# Designing a minibinder against a Planctomycetota transcriptional repressor

The binder covers a surface of this Planctomycetota transcriptional repressor made of β-strands and a short helix. The strands offer backbone hydrogen bonds, and hydrophobic side chains lie between and beside them.

Target sequence: MSVERRTTRQQRAVRSAILEAGRPLSIEEIHEEARASAPTIGLRTVYRVVRRLEEDREIAPVTLPGKPNRYESADVAATHHHHFHCESCDRVFDVRGCVSRLQQLLPTGFVLAGHELTFWGACEECSTARSTDGAEPGRSRGRQVDRA

Starting binder: GPPPPGRVVKIELVSAEIVEVETPGGGLIVIYLRATFEFYNKDGELVRTVRAYIRLYVKPPPA

Modelled complex:
């Protein structure tokens, strides 16, 4: 396989991992998913492809305080949504839903111009696992959409 | 075990506590809160209670 064909397969594997995930992925999670179709892909290659995709505006970073960036498709990033960080497995999930009553937190006369929310807790899977076992947290879970 | 709850469609604020306030300039105030939310599915069932970090971008009333 030529260098050009290997590079194209690696780029496609990284792109597909991010676009099909249904949630923001870390570099390590992208690497694990990309290995399904590019088994020899290394972390350095994943990082370089992610950087290129970001420069080309195909993906967008998701920033969490004190954490390395995660990445989601630019199309998803353009929608209004929030993020949930699972403290047990370190995965990030998308949260869709209306957030009400934030204006009520403000003194009279103050205007809410915008807001950003990040949620924390245990995701559905880790909440169940915590009660019953010692399953290894942090394993890649693939595409679990809308589960917070 | 029981089937998992459905997709979250509604997020209700339960409580909030101010942890920091910044005034970065330009007439903007940024309020940082630690808050508790309840997540509900389309059937109105409580899915879970979660914590959140909130940034509010706020403009004071005109002088």
């Amino acid at each position: 396989m030529s260098v050009e064909r290997r590079t194209t397969r690696q780029q496609r594997a990284v792109r597909s991992a991010i676009l099909e995930a249904g949630r923001p992925l870390s570099i390590e999670e992208i690497h694990e998913e990309a290995r399904a179709s590019a088994p020899t892909i290394g972390l350095r290659t994943v990082y370089r492809v992610v950087r290129r995709l970001e420069e080309d505006r195909e993906i967008a970073p998701v920033t969490l305080p004190g954490k390395p960036n995660r990445y989601e498709s630019a199309d998803v990033a353009a929608t209004h949504h929030h993020h949930f960080h699972c403290e047990s497995c370190d995965r990030v999930f998308d949260v869709r839903g209306c957030v009400s009553r934030l204006q009520q937190l403000l003194p009279t006369g103050f205007v809410l111009a915008g807001h950003e929310l990040t949620f924390w807790g245990a995701c559905e899977e880790c909440s169940t696992a915590r009660s019953t076992d010692g399953a290894e947290p942090g394993r890649s879970r693939g595409r679990q959409v809308d589960r917070a | 075990g029981p089937p998992p709850p459905g997709r979250v469609v509604k997020i209700e604020l339960v409580s909030a506590e101010i942890v920091e306030v910044e005034t970065p300039g330009g007439g903007l105030i940024v309020i940082y809160l630690r808050a508790t939310f309840e997540f509900y599915n389309k059937d109105g069932e409580l899915v879970r209670t979660v914590r959140a970090y909130i940034r509010l971008y706020v403009k004071p009333p005109p002088a």

The binder has 63 residues and three strands. Its third strand pairs with target residues V111 to W120, while its first meets the target around C98. Each variant is compared with the parent sequence, the best design so far. All structures here are computational predictions, and the outcomes are calculated from their interfaces rather than measured.

## 1. F39M/Y53F

Binder F39 touches target V95, F119 and A148, while binder Y53 rests on target W120. The model finds the variant about as likely to bind, so the parent sequence stays. M39 loses only A148, and F53 keeps its contacts, suggesting that the tyrosine hydroxyl contributes little.

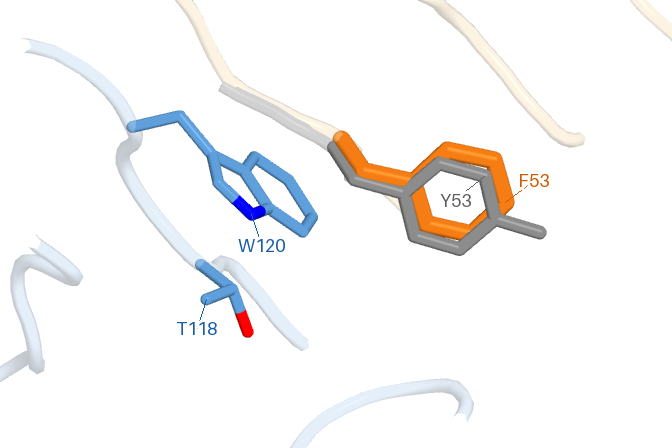
Y53F beside target T118 and W120, with the old side chain gray, the new one orange and target residues blue. Here and below, any dashes link polar atoms that lie close in one sampled model; the description keeps to bonds found in a majority of the models.

## 2. I11F/L33F

On the first strand, I11 lies against target V95, G97, V99 and F119; on the second, L33 only grazes target L105. By the model, this variant is far more likely to bind, and it becomes the parent sequence.

F11 adds packing with target R96 and C98, although the backbone bond to C98 goes. F33 settles against L105, and binder L56 and V58 gain contacts too. The rings probably fill the interface better, but neither can be credited alone.

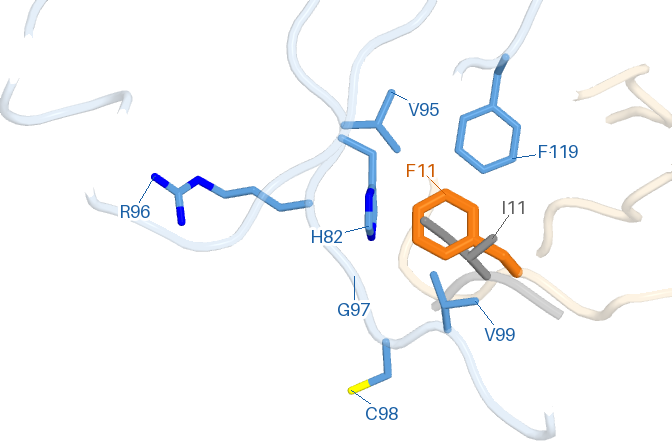
I11F among target V95, R96, C98, V99 and F119.

## 3. F11Y/A16E/R55K/V58Y

Binder F11 covers target V95 to V99, and A16 touches target L105. R55 forms a salt bridge with target E116, while V58 meets target L106, F110 and L112. Predicted binding becomes much less likely.

Y11 gains a hydrogen bond to target G97, but K55 lacks the salt bridge and Y58 loses L112. E16 also puts a charge against hydrophobic L105, another plausible cost.

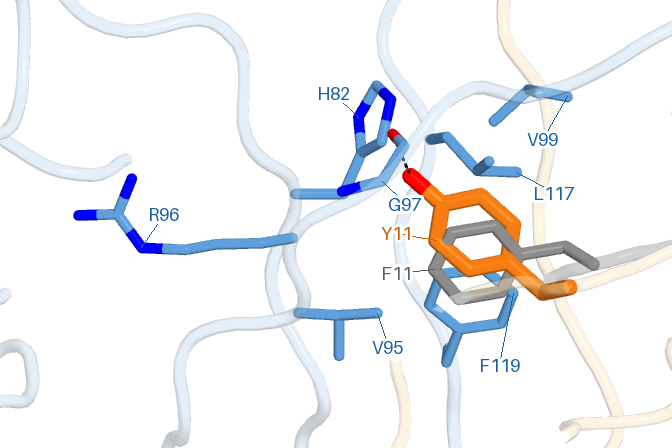
F11Y with target H82, V95, G97, V99 and F119.

## 4. F11W/E12K

Binder F11 reaches target F119 as well as the V95 strand, whereas E12 just brushes target S100. The model rates this pair less likely to bind. W11 loses target R96 and F119, and K12 finds no stable partner. The larger indole may fit this site poorly.

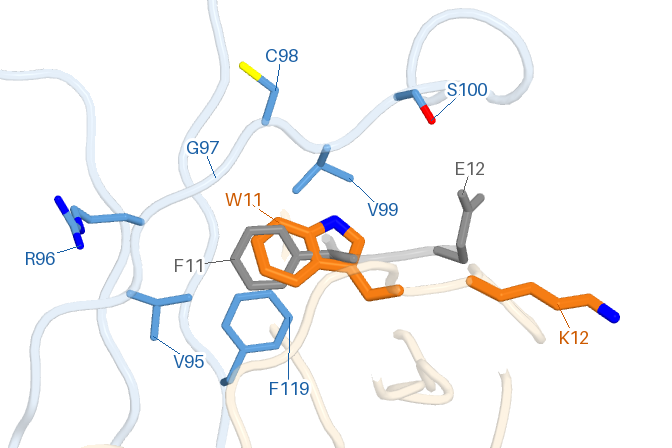
F11W/E12K near target R96, V99, S100 and F119.

## 5. F39V/R55H

In the parent sequence, F39 leans on target F119 and R55 pairs with the charge of target E116. Binding is less likely, by the model. V39 no longer holds a target contact, H55 touches E116 without a salt bridge, and binder F11 loses target C98. Both replacements may simply be too short.

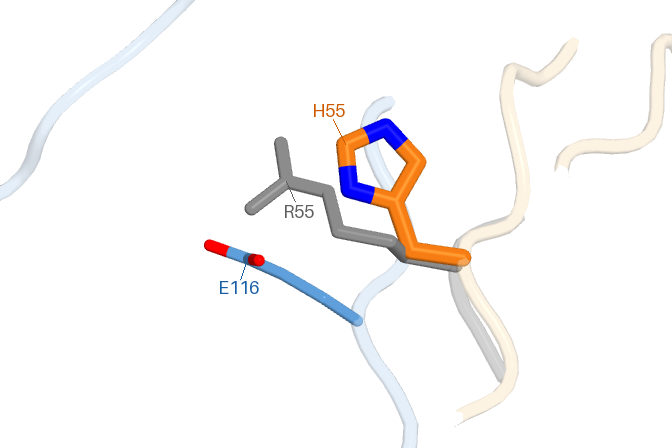
R55H beside target E116.

## 6. V58A/P61I

Binder V58 contacts target L106, F110 and L112, and P61 sits on the target loop at G109 and F110. The modelled likelihood of binding hardly moves, and neither substitution is kept.

A58 loses L112, while I61, which has the amide hydrogen that proline lacks, bonds to the backbone of G109. Binder I29 and I31 also reach target P107, so gains may offset the loss.

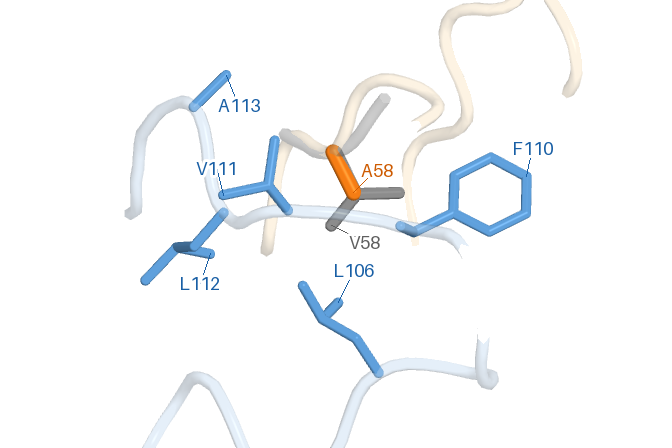
V58A with target L106, F110 and L112.

## 7. P2N/A52I/K59Y/P60D

Binder P2 skims target E124, A52 faces target F119, K59 makes a backbone bond with target V111, and P60 touches target F110. The variant is far less likely to bind, according to the model. It cannot be placed reliably, so no contacts explain the result, though crowding at position 52 is one possibility.

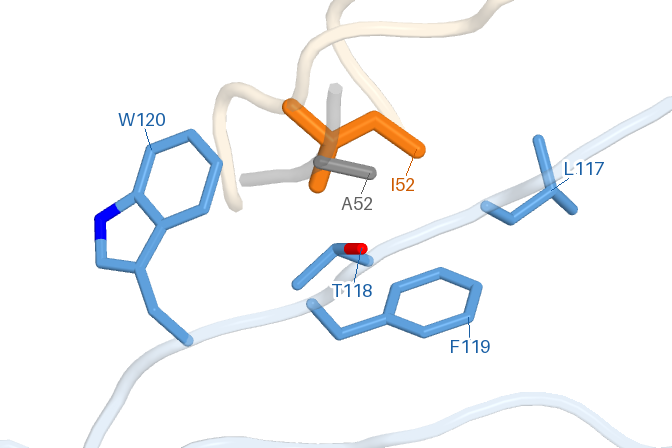
A52I beside target L117, T118, F119 and W120.

## 8. Y53L/Y57R

Both tyrosines belong to the binder's third strand: Y53 lies on target W120, and Y57 touches target G114 and hydrogen-bonds to E116. The model sees essentially the same chance of binding, leaving the parent sequence in place. L53 still reaches W120, while R57 loses E116. Both retain their backbone bonds, which may matter more here than the rings.

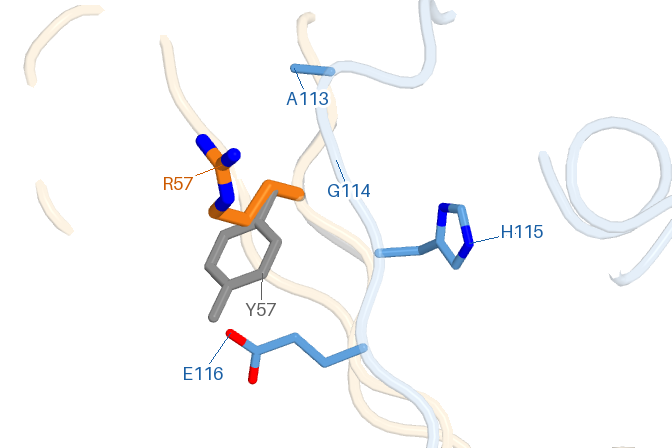
Y57R along target A113, G114, H115 and E116.

## 9. F11L/E12D/R51T/Y53W

Binder F11 spans target V95 to V99, with E12 near target S100. R51 and Y53 pair with the target backbone at W120 and T118. This combination comes out less likely to bind in the model.

L11 regains the backbone bond to target C98 but loses packing with R96 and C98. D12 grazes target R101, and T51 and W53 both touch W120. Reduced packing at position 11 could contribute, but the cause is not isolated.

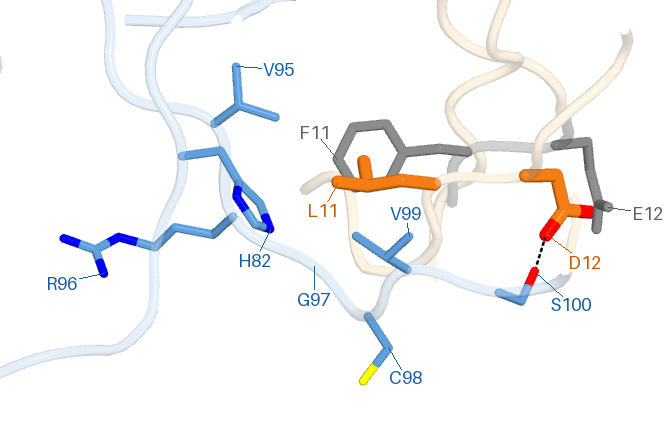
F11L/E12D near target V95, R96, C98 and S100.

## 10. P5Y/I54L

P5, in the binder's N-terminal loop, has no lasting target contact, while I54 sits against target L102 and L117. The model judges the variant more likely to bind, and both substitutions enter the parent sequence.

Y5 reaches target F84, C123 and E124 and hydrogen-bonds to the backbone of A122. L54 keeps the same partners. Binder P4 now touches target F93, and binder V9 and F11 form backbone bonds with target C98. Anchoring the loop is a plausible benefit, although leucine may also fit better.

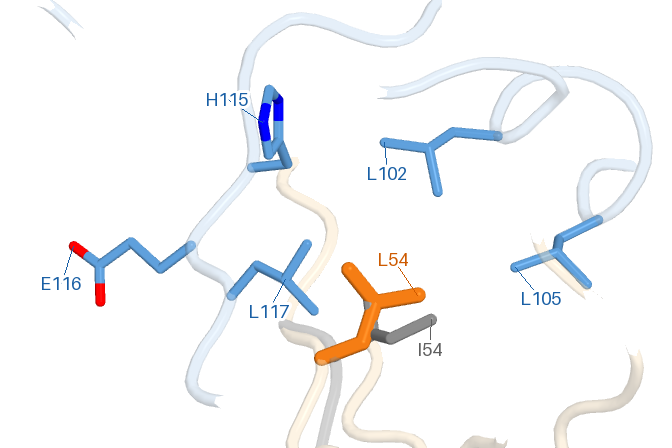
I54L with target L102, L105 and L117.

## 11. Y5L/E45P/L46M/L54F

Binder Y5 holds the patch around target F84 and A122, and L54 meets target L102 and L117. The binder's loop residues E45 and L46 make no persistent contact. The predicted chance of binding falls sharply.

L5 touches target F84 and F93 but lacks the A122 bond, F54 adds target V99, and P45 and M46 remain uninvolved. Binder V9 loses its bond to target C98, hinting that the ring at 54 displaces nearby strands.

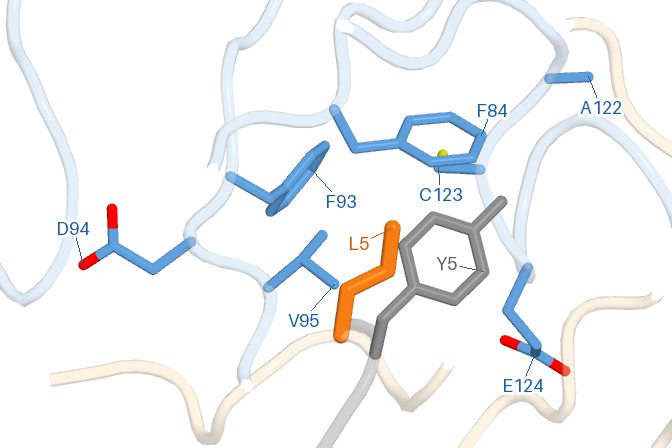
Y5L among target F84, F93, A122, C123 and E124.

## 12. L54Y/P61E

Binder L54 nestles against target L102 and L117, and P61 against target G109 and F110. By the model, binding is far less likely, and no dependable arrangement of the complex emerges. A bulky, hydroxyl-bearing ring may suit the leucine-lined site poorly, though the new charge at 61 could also contribute.

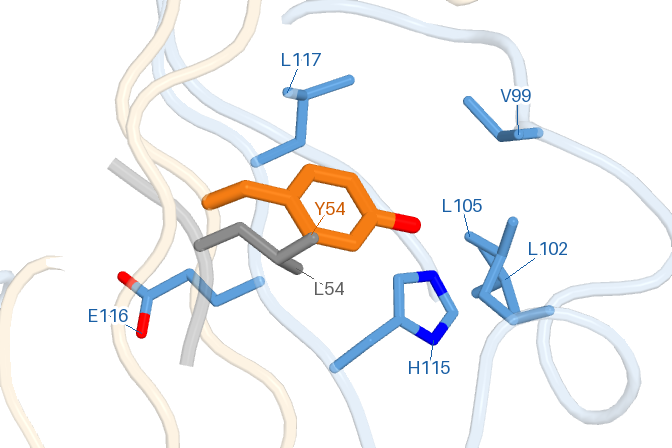
L54Y near target V99, L102, L105 and L117.

## 13. F11Y/L13I/A52Y/R55Q

Binder F11 and A52 both touch target F119, L13 contacts target L105, and R55 bridges to target E116. The result is much less likely to bind, the model indicates, and its position on the target is uncertain. Glutamine cannot form a salt bridge, and tyrosine may overfill position 52, but these explanations rest on chemistry alone.

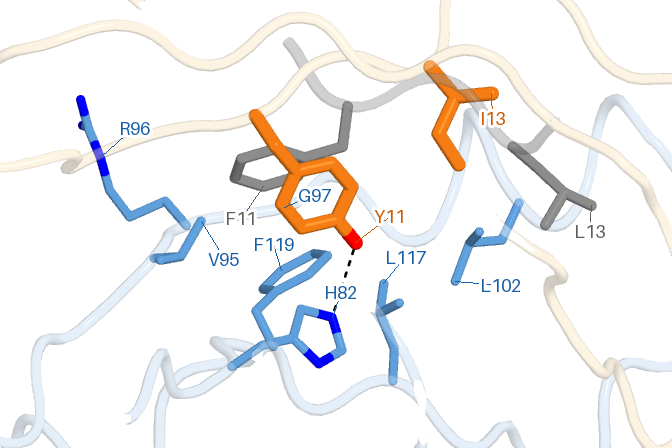
F11Y/L13I with target H82, V95, L102, L117 and F119.

## 14. Y5F/F11I/R51P/K59Q

Binder Y5 bonds to target A122, and F11 spreads across target H82, V95, V99 and their neighbours. R51 and K59 make backbone bonds with target W120 and V111. Binding becomes more likely in the model, making this the parent sequence.

F5 gives up the hydrogen bond and lies on target F84, F93 and V95, a hydrophobic patch that probably suits it. I11 covers less surface but keeps its bond to target C98. P51 and Q59 preserve the backbone pairing, with proline necessarily the acceptor. Binder R48 gains target F84 and loses its bond to S127. The individual contributions cannot be separated.

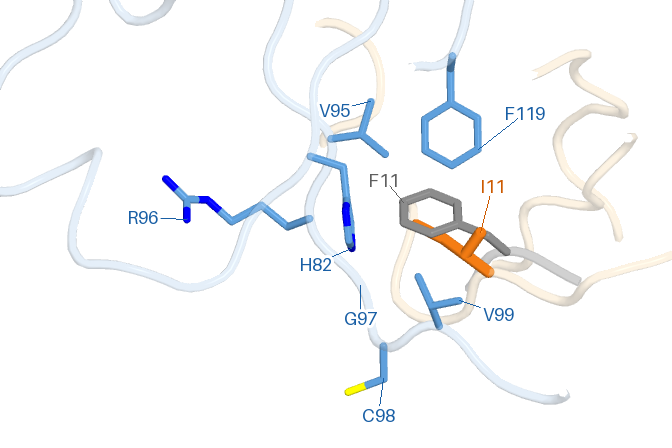
F11I beside target G97, C98, V99 and F119.

## 15. G6T/Y53L

Binder G6 has no regular partner on the target, while Y53 lies against target W120. The model makes this variant far less likely to bind.

T6 adds no stable contact, L53 loses W120, and binder R48 and V58 lose target F84 and L112, respectively. Because Y53L is tolerated in variant 8, the cost may come from losing glycine's flexibility, or from leucine fitting differently in this parent sequence.

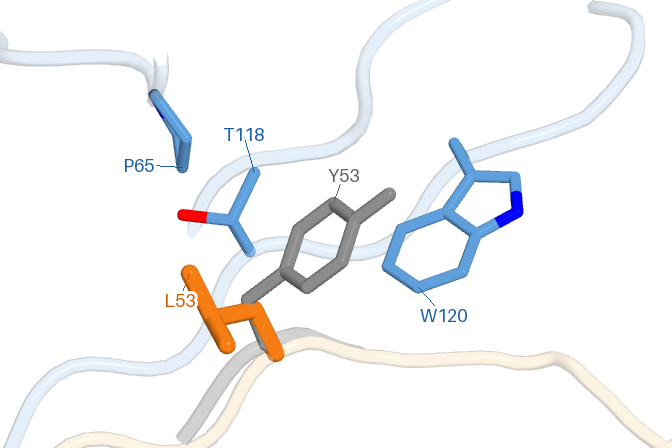
Y53L with target P65, T118 and W120.

## 16. I31A/P51E

Binder I31 makes only glancing contact with target L106, and P51 both touches and bonds to target W120. Modelled binding is much less likely, with no trustworthy placement to interpret. Trimming I31 might weaken the binder's own sheet, or glutamate might be unsuitable at 51.

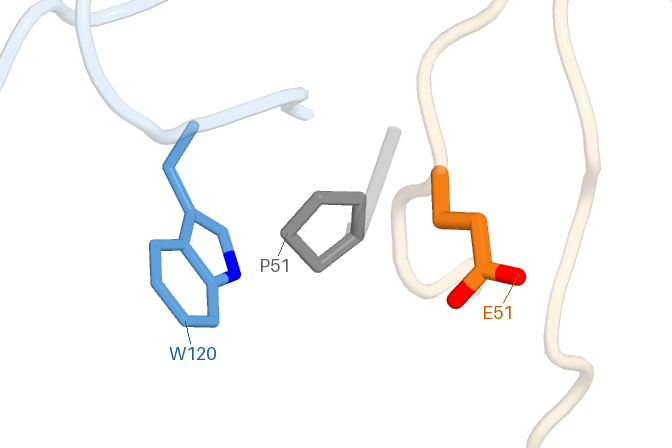
P51E beside target W120, with the variant laid onto the parent sequence's pose.

## 17. I11S/E12D/L54Y/P61N

Binder I11 contacts target G97, V99 and F119, L54 meets target L102 and L117, and P61 touches target G109 and F110. E12 has no fixed partner. This variant is far less likely to bind, by the model, and its contacts cannot be assigned. Serine presumably sacrifices hydrophobic packing, and L54Y recurs from variant 12, adding to the suspicion against it.

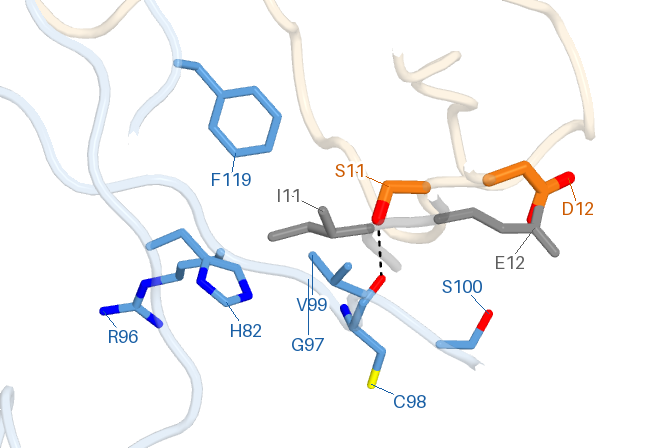
I11S/E12D near target G97, C98, V99, S100 and F119.

## 18. E17Q/A52I

Binder E17 makes no sustained target contact, whereas the methyl group of A52 lies by target F119. The computed likelihood of binding drops steeply, and no reliable complex results. Since E17Q is chemically mild and variants 7 and 13 also enlarge position 52, crowding there is the likeliest explanation.

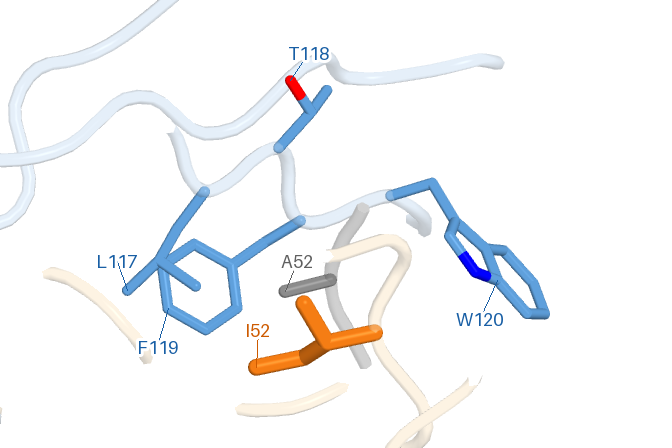
A52I with target L117, T118, F119 and W120.

## What the target wants from a binder

The best design is variant 14, which the model finds far more likely to bind than the start, with a confidently predicted interface. It carries P5F/L33F/R51P/I54L/K59Q, and position 11 is isoleucine again.

Final binder: GPPPFGRVVKIELVSAEIVEVETPGGGLIVIYFRATFEFYNKDGELVRTVPAYLRLYVQPPPA

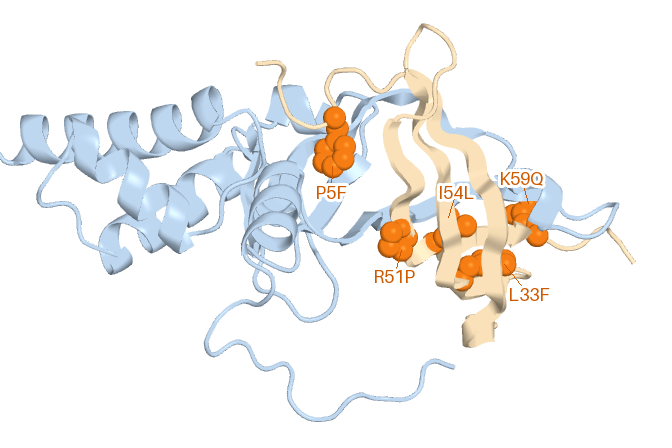
The final complex, with the target pale blue, the binder pale orange and side chains that differ from the start as orange spheres.

The predictions favor backbone pairing along two edges: binder positions 51 to 59 with target W120 to V111, and positions 9 and 11 with target C98. Between these edges they favor hydrophobic side chains. Binder F37, F39, V50 and isoleucine or phenylalanine at 11 surround target F119, while binder L13, F33, L54 and L56 cover the target helix at L102 and L105.

At the margins, the favored designs have an aromatic residue at 5 against target F84, glycine at 6, and arginine at 55 for the salt bridge to target E116. Positions 57 and 58 appear to allow some variation.

The predictions argue against enlarging binder A52, putting an aromatic ring at 54, placing tryptophan or a polar group at 11, or replacing R55. Because every variant combines substitutions, these preferences are inferences, strongest where the same pattern recurs.